Scientist: The target is a DUF4145 domain-containing protein from Cyanobacteriota.

Target sequence: MTEPRRRAITALDNDIGQERYKLYKSSFSWIKKSIDDGYYLEAISIVESLITDRLESYLSLLFDKDFSFKTLGELIQAIRSDKLNKTDELLRCLVLNDLDHWRKARNKAAHEMVKIEDGKRVSWEERVKINKTVAEAGLELVRKIDNQIRKLRS

Starting binder sequence: MEDVVEEFSRGLTPKEKEALREIFEAYVRRIREAPEGEEPPVFFPVLREGFAKLAEAARGKSDDYLWTLAKRAVQGGQILYQRVMEEKARAS

A model of the two together, with the target as the first chain:
């Protein structure tokens, strides 16, 4: 992967920062491996990490504002609230439609996991299918978002 | 370890930070104790168990918030995985 110069040099200038940069460079491989091994919650978490990293970086530069430790919903809302249309039109469409839909599906997956502890077992097959579908959709989505953001930075 | 805990617990409550630390400690222990070639290659087994701990620590927060915690756990776990694997490679 070609290094995004600003992120590698300015934001990740310590041991943790260099290690985080390495993680982002290999994120797609980790997502694929997690899916192949059946670890769909991990894959979903890595997908979210990559998406939020890209959006946080993009929005921070665009609005000259700190977006660190924002939830995915808060990042989407920041784009939705962009009255001056500073955000790229194609990215906005992708985020407000596809990403927001994915976020809701991801949240449903979390609910299914928490509800198991109430003493009623949700079908094992149903849980696996939900998590797998969300993970695979996430991989497709993060590729689209990453590609669009890279075009905007090039 | 402590630098990873501090980095990925920024903005978290003390309960959430403690849950994250427990997840990281369990993961590091599992990687170190695993026979060579049997190390968990991704944060996967610990995150499944850790998700319940994070949900409990963050009871009352939104689903979006819970997933933010999960991603922090994965990010820190992946760094710790790489560190421990390098440590084991040097010792062998």
């Amino acid at each position: 992967m070609t290094e995004p110069r600003r992120r590698a040099i300015t934001a990740l200038d310590n041991d943790i920062g260099q290690e985080r940069y390495k993680l982002y460079k290999s994120s797609f491989s980790w997502i694929k491996k997690s899916i192949d091994d059946g670890y769909y919650l991990e894959a979903i978490s890595i997908v979210e990490s990559l998406i939020t990293d890209r959006l946080e970086s993009y929005l921070s530069l665009l609005f000259d504002k700190d977006f660190s430790f924002k939830t995915l919903g808060e990042l989407i809302q920041a784009i939705r609230s962009d009255k001056l249309n500073k955000t790229d039109e194609l990215l906005r469409c992708l985020v407000l439609n596809d990403l927001d839909h994915w976020r809701k599906a991801r949240n449903k997956a979390a609910h299914e996991m928490v509800k198991i502890e109430d003493g009623k077992r949700v079908s094992w097959e149903e849980r696996v299918k939900i998590n797998k579908t969300v993970a695979e959709a996430g991989l497709e989505l993060v590729r689209k978002i990453d590609n669009q953001i890279r075009k905007l930075r090039s | 370890m402590e630098d990873v805990v501090e980095e990925f617990s920024r903005g978290l409550t003390p309960k959430e930070k403690e849950a994250l630390r427990e997840i990281f400690e369990a993961y590091v222990r599992r990687i170190r104790e695993a026979p060579e070639g049997e190390e968990p290659p991704v944060f996967f087994p610990v995150l499944r168990e850790g998700f319940a701990k994070l949900a409990e620590a963050a009871r009352g927060k939104s689903d979006d918030y819970l997933w933010t915690l999960a991603k922090r756990a994965v990010q820190g776990g992946q760094i710790l995985y790489q560190r421990v694997m390098e440590e084991k490679a040097r010792a062998s």

Colleague: Everything we say about structure and binding comes from computational predictions, not measurements.

Scientist: The binder's Asp63 rests against target Asn107. True or false: D63N would cost the binder some of its predicted binding.

Colleague: False; predicted binding is retained, and the starting design remains the parent. Asn63 keeps that contact and adds target Ala110, so the negative charge seems dispensable here.

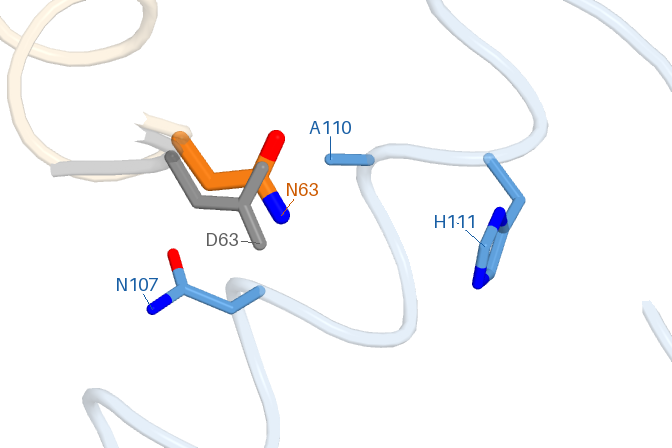
D63N beside target Asn107, Ala110 and His111, with the old side chain gray, the new one orange and target residues blue. In every panel, a dashed line is a polar contact in that particular model; some don't hold up in repeat predictions, and the text doesn't count them.

Scientist: Suppose L12G, F44L, D64P and Q82M were present. Leu12 touches target Phe69, Phe44 touches target Tyr39, and Gln82 has no steady partner. Asp64 forms salt bridges with target Arg103 and Arg106, plus hydrogen bonds to Asn107 and the Gly73 backbone. Would this be a poorer binder?

Colleague: Yes, a far poorer one is predicted, with no reliable placement on the target. Proline removes the charge and can disrupt a helix, making D64P a suspect, though the edits aren't separated.

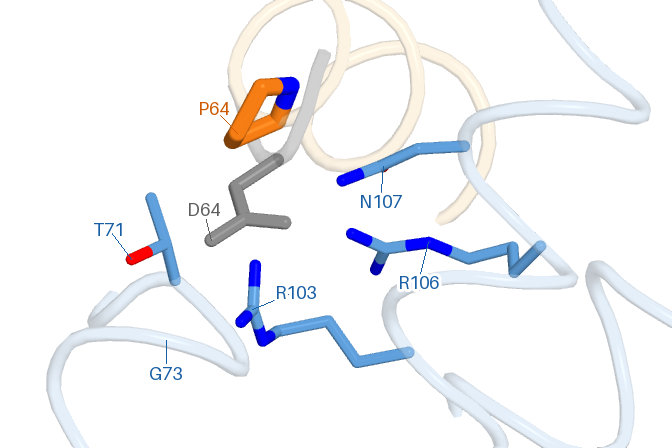
D64P with target Thr71, Gly73, Arg103, Arg106 and Asn107.

Scientist: Binder Phe43 only grazes target Glu42. Would F43L hurt how the binder sticks?

Colleague: No, likely no real effect in the model, so the parent stands. Leu43 settles against target Trp30, suggesting that a smaller hydrophobic side chain serves equally well.

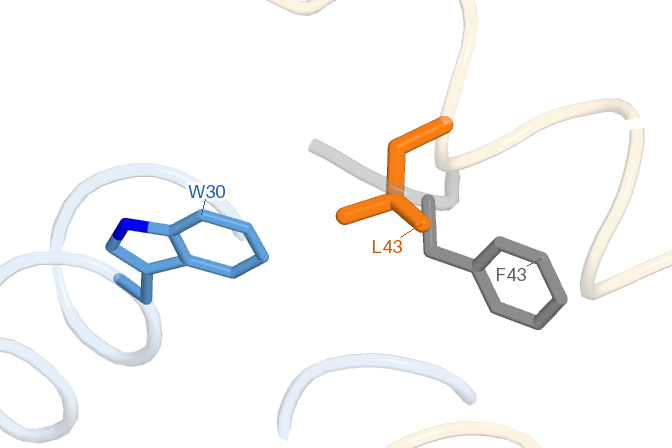
F43L beside target Trp30.

Scientist: Identify the combined impact of R10I, R48H, W67E and Q75I. The two arginines brush target Phe69 and Tyr39, respectively, and Gln75 hydrogen-bonds to target Ser49. Trp67 lies against target Leu41, Ile44, Arg106 and Ala110, and bonds to the Arg106 backbone.

Colleague: Predicted binding strength drops sharply, and the model finds no convincing complex. Glutamate would put a charge on a largely hydrophobic patch, and isoleucine cannot make Gln75's hydrogen bond. Either could contribute.

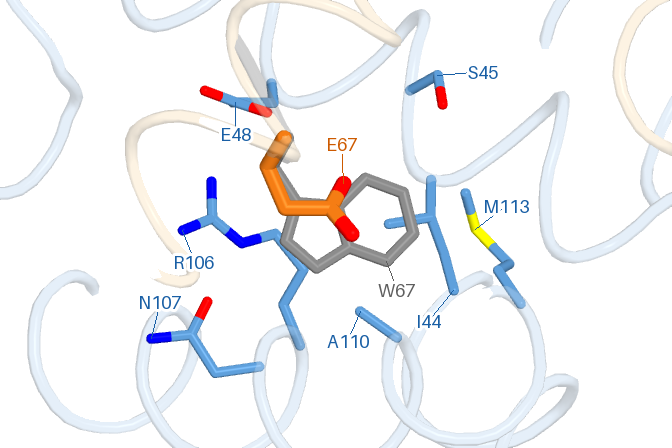
W67E among target Ile44, Glu48, Arg106 and Ala110.

Scientist: Give me a call on F43E, D64L, A70D and Q75L together: keep, cut, or indifferent? Phe43 and Ala70 skim target Glu42 and Ser45, respectively. Asp64 holds the target's two arginines, and Gln75 bonds to its Ser49.

Colleague: Cut; modelled binding is much worse, and the pose is uncertain. Two polar contacts give way to leucines while two acids arrive near an already acidic stretch of the target. The loss may be cumulative.

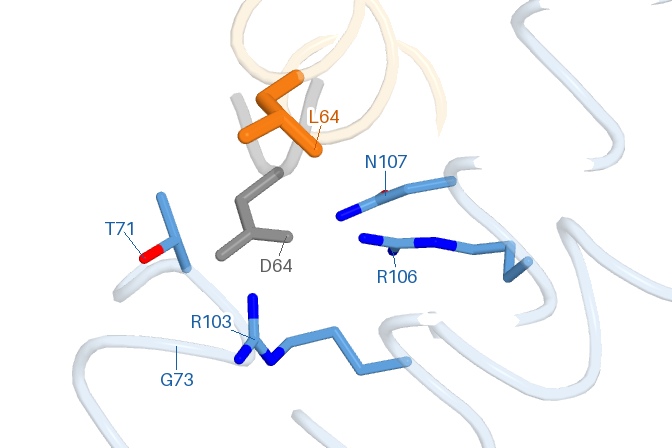
D64L with target Thr71, Arg103, Arg106 and Asn107.

Scientist: Do E7T, F44L, L47D and W67T cost us anything? Glu7, Phe44 and Leu47 touch target Ile16, Tyr39 and Glu42, respectively, and Trp67 covers the target's hydrophobic patch.

Colleague: Yes, predicted binding falls. Thr7 still reaches target Ile16, but Leu44 and Asp47 make only faint contact. Thr67 bonds to target Arg106 while leaving Leu41, Ile44 and Ala110 behind. Lost packing is a plausible cause, possibly at several positions.

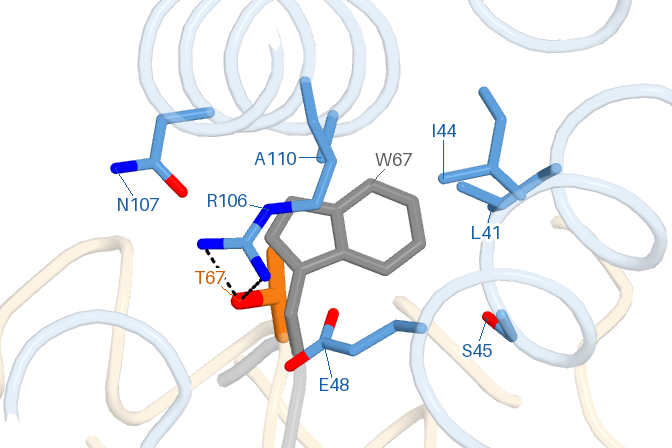
W67T with target Leu41, Ile44, Arg106 and Ala110.

Scientist: Binder Lys71 lies along target Glu48 and Ser49, hydrogen-bonds to Thr52 and forms a salt bridge with Glu56. True or false: K71N would cost some binding.

Colleague: True, a loss is predicted. Asn71 bonds to target Glu48 but gives up the other partners. Binder Arg48 gains a salt bridge to target Glu42, which doesn't compensate. This acidic surface probably favors a long, positive side chain.

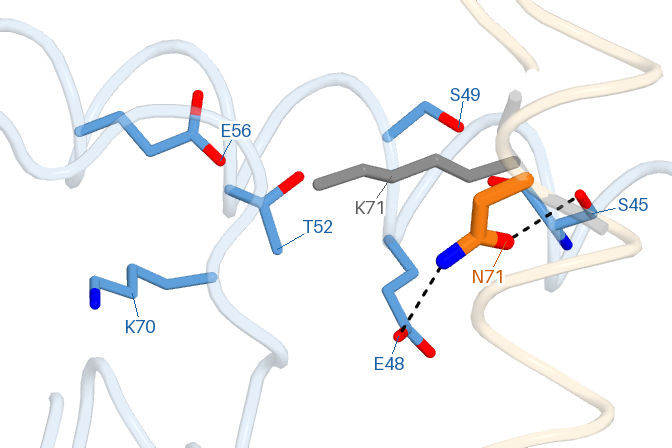
K71N with target Glu48, Ser49, Thr52 and Glu56.

Scientist: Binder Phe51 leans on target Met113. Suppose F51T were present. Would this become a poorer binder?

Colleague: No, it is predicted to be about as good, and the parent is unchanged. Thr51 has no lasting target contact, so the ring apparently contributes little in this design.

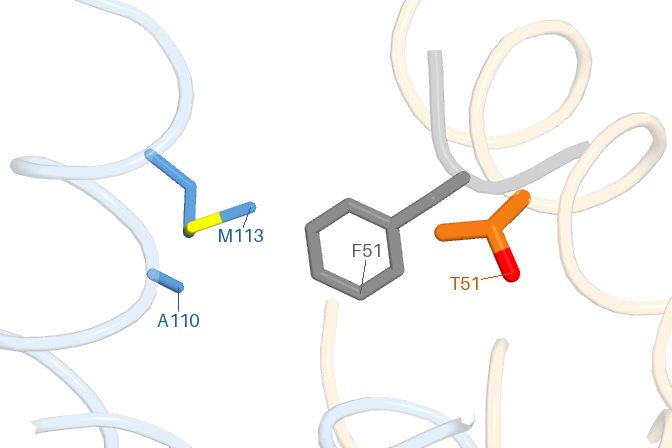
F51T near target Ala110 and Met113.

Scientist: Would F8Y, R10K, W67F and A70L together hurt binding? Phe8 touches target Arg20, Arg10 and Ala70 graze target Phe69 and Ser45, and Trp67 sits on the hydrophobic patch.

Colleague: No real effect is predicted, so none is carried forward. Tyr8 shifts to target Ile16, Lys10 has no steady partner, and Leu70 brushes target Leu41 and Ser45. Phe67 still covers the patch and adds target Glu48. A flat total could hide opposing effects.

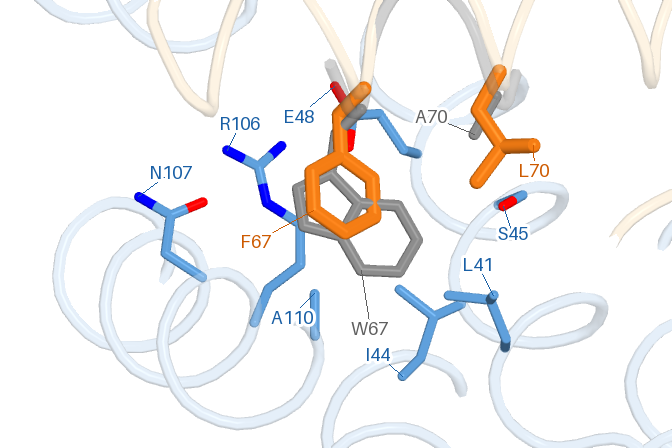
W67F and A70L with target Leu41, Ile44, Ser45, Arg106 and Ala110.

Scientist: Binder Gln78 makes only glancing contact with target Leu23, Trp30 and Ile46. Identify the impact of Q78S.

Colleague: Computed binding strength decreases. Ser78 packs against target Leu23, but binder Val74 loses target Ile46 and binder Tyr81 loses target Trp30. The longer glutamine may help seat its neighbors along the helix.

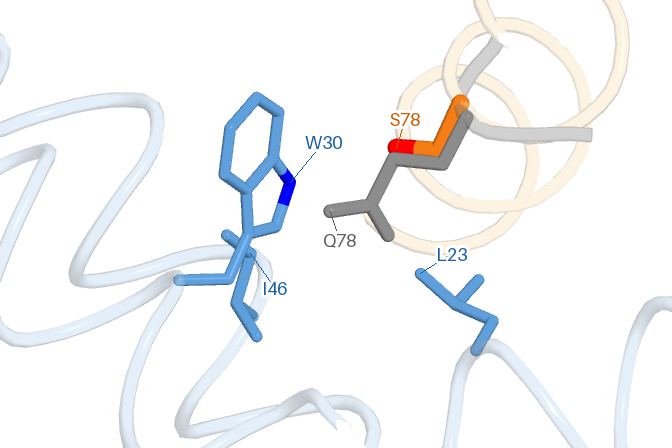
Q78S with target Leu23, Trp30 and Ile46.

Scientist: Give me a call on W67F alone. Trp67 has the hydrophobic patch and its hydrogen bond to the target's Arg106 backbone.

Colleague: Keep; predicted binding improves, and this mutant becomes the parent. Phe67 retains target Leu41, Ile44, Arg106 and Ala110 and adds Glu48. The backbone bond goes, as does binder Asp64's bond to target Asn107. Elsewhere, binder Phe43 and Phe44 gain target Trp30, and Phe44 also reaches Lys33. The smaller ring may let the binder settle more snugly. Since the mutant combining this edit with three others was flat, its companions apparently offset the benefit.

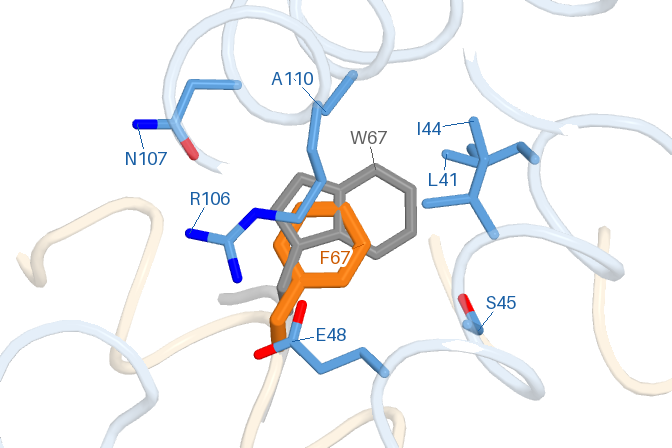
W67F with target Leu41, Ile44, Glu48, Arg106 and Ala110.

Scientist: Do D63F, D64Q, F67K and Q78N cost us anything? In this parent, Asp63 touches target Asn107 and bonds to His111, while Asp64 pairs with the target's arginines. Phe67 covers the patch, and Gln78 meets target Leu23 and Trp30.

Colleague: Yes, a great deal of predicted binding is lost, with no dependable pose. Removing Asp64's charge and placing lysine near target Arg106 both look unfavorable, but neither is isolated.

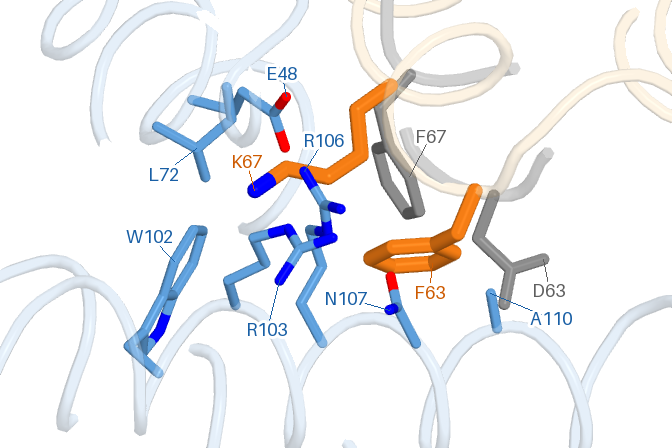
F67K and D63F laid onto the parent's pose, near target Glu48, Arg103, Arg106 and Asn107.

Scientist: True or false: E7Q, D64F, L66F and E86Q would cost some binding. Glu7 touches target Ile16, and Asp64 contacts target Thr71, Arg103 and Arg106. Leu66 and Glu86 have no regular partners.

Colleague: True, the predicted loss is large, and the binder cannot be placed with confidence. Phenylalanine at 64 cannot form salt bridges, which seems the likeliest explanation, though the other edits could matter.

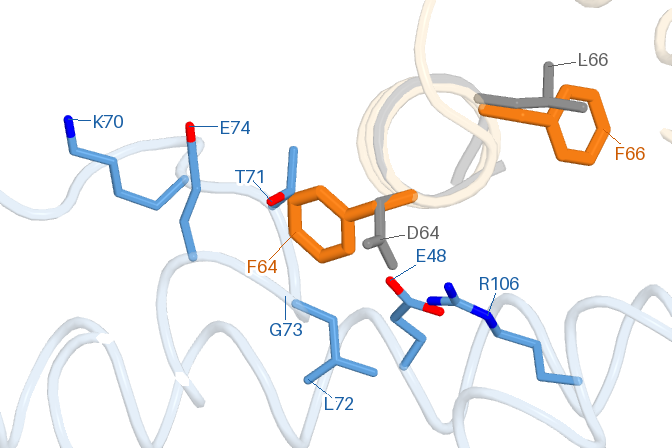
D64F and L66F laid onto the parent's pose, near target Glu48, Thr71, Gly73 and Arg106.

Scientist: Binder Arg10 sits in a loop without a steady target contact. Suppose R10K were present. Would this be a poorer binder?

Colleague: No, about as good in the prediction, so we stay with the parent. Lys10 also stays clear of the target and preserves the charge, which probably explains the indifference.

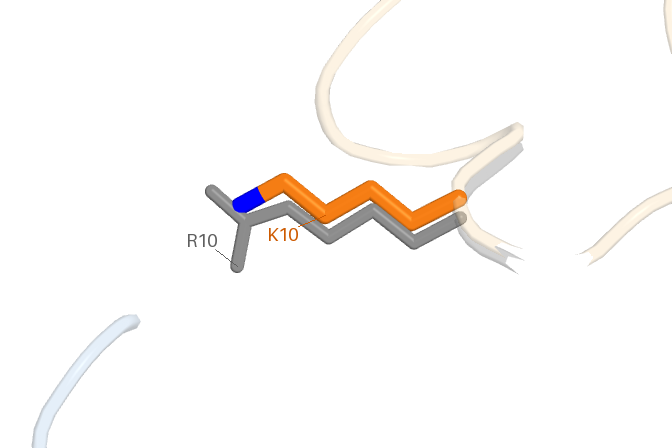
R10K, with no target residue close enough to be drawn.

Scientist: Would E7A, F8L, F44I and P45E hurt? Glu7 touches target Ile16, and Phe8 touches target Arg20 and Phe69. Phe44 spans target Trp30, Lys33, Ser34 and Tyr39, and Pro45 also meets Tyr39.

Colleague: Yes, they're predicted to hurt. Ala7, Leu8 and Glu45 make only marginal contacts. Ile44 keeps target Trp30 and Tyr39 and adds Glu42, but loses Lys33 and Ser34. Binder Gln75 also loses a hydrogen bond to target Arg20. Thinner packing across these sites may be responsible.

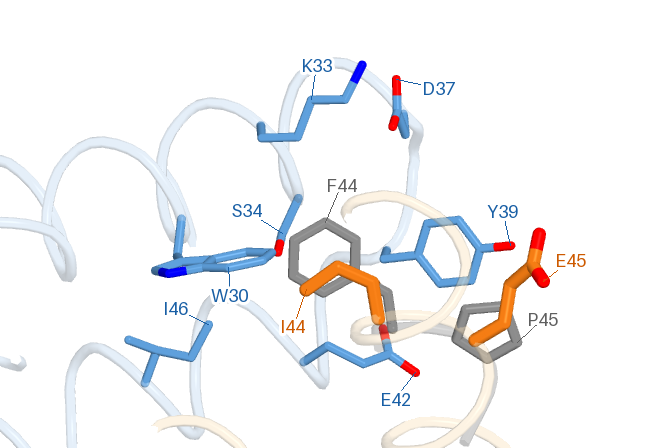
F44I and P45E with target Trp30, Lys33, Ser34, Tyr39 and Glu42.

Scientist: Identify the impact of F8Y, P40Q, P45Q and Y81F. Phe8 rests on target Arg20 and Phe69, Pro45 on target Tyr39, and Tyr81 on target Trp30. Pro40 has no consistent partner.

Colleague: Predicted binding strength increases, and all four edits pass into the new parent. Gln40 reaches target Trp30 and Lys33, Gln45 keeps Tyr39, and Phe81 keeps Trp30. Tyr8 only skims target Ile16 and Arg20. Extra packing around the target's Trp30 may help, as might replacing two prolines in a helix, but no single edit can take the credit.

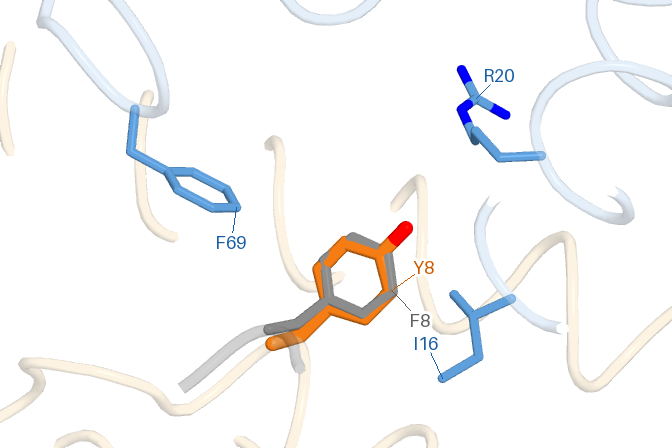
F8Y with target Ile16, Arg20 and Phe69.

Scientist: Give me a call on F44M, D64I, K71R and Q75T. Phe44 spans the target's Trp30 to Tyr39 surface, and Asp64 pairs with the target's arginines. Lys71 forms salt bridges with target Asp53 and Glu56, while Gln75 bonds to target Ser49 and Asp53.

Colleague: Cut; modelled binding is far worse. Ile64 touches target Asn107 but makes no salt bridges. Arg71 retains target Thr52 and Glu56, and Thr75 retains Ser49, yet both lose Asp53. Met44 trades target Lys33 for Glu42. The missing polar contacts together probably account for much of the decline.

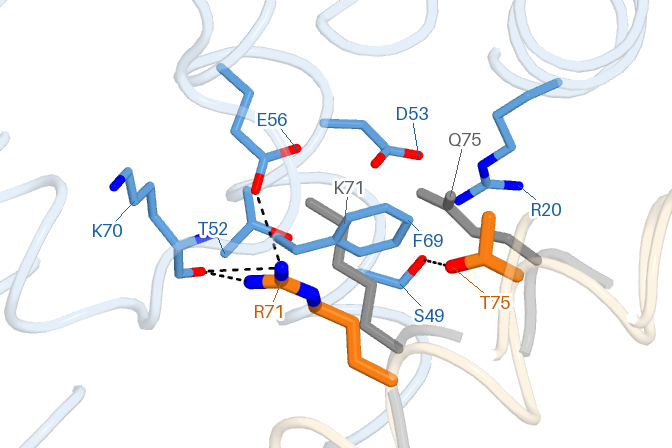
K71R and Q75T with target Arg20, Ser49, Thr52, Asp53 and Glu56.

Scientist: Which design comes out best overall?

Colleague: The one carrying F8Y, P40Q, P45Q, W67F and Y81F. It is predicted to bind far better than the starting design, with a confidently modelled interface.

Its sequence is: MEDVVEEYSRGLTPKEKEALREIFEAYVRRIREAPEGEEQPVFFQVLREGFAKLAEAARGKSDDYLFTLAKRAVQGGQILFQRVMEEKARAS

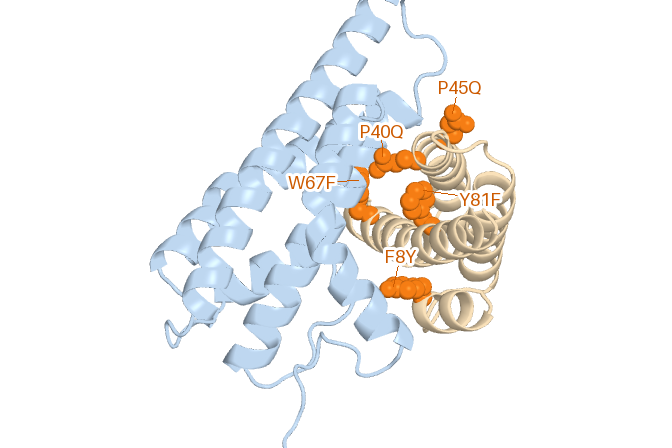
The whole final complex, with the target pale blue, the binder pale orange and side chains that differ from the start as orange spheres.

Scientist: What does this target want from a binder?

Colleague: The predictions favor a binder whose fourth helix matches alternating charged and hydrophobic sites. Position 67 suits an aromatic ring against target Leu41, Ile44 and Ala110, with phenylalanine preferred over tryptophan. Position 71 suits a long, positive side chain reaching target Asp53 and Glu56. Position 64 appears to need an acid facing target Arg103 and Arg106: every mutant replacing it fares far worse, though always alongside other edits.

They also favor glutamine at 78 and, less certainly, at 75, making hydrogen bonds among target Arg20, Ser49 and Asp53. Binder Gln40, Phe44 and Phe81 supply packing around target Trp30. Positions 10, 43, 51 and 63 tolerate the single edits tried. Avoid neutralizing position 64, shortening 71 or 78, or putting a small polar or charged side chain at 67.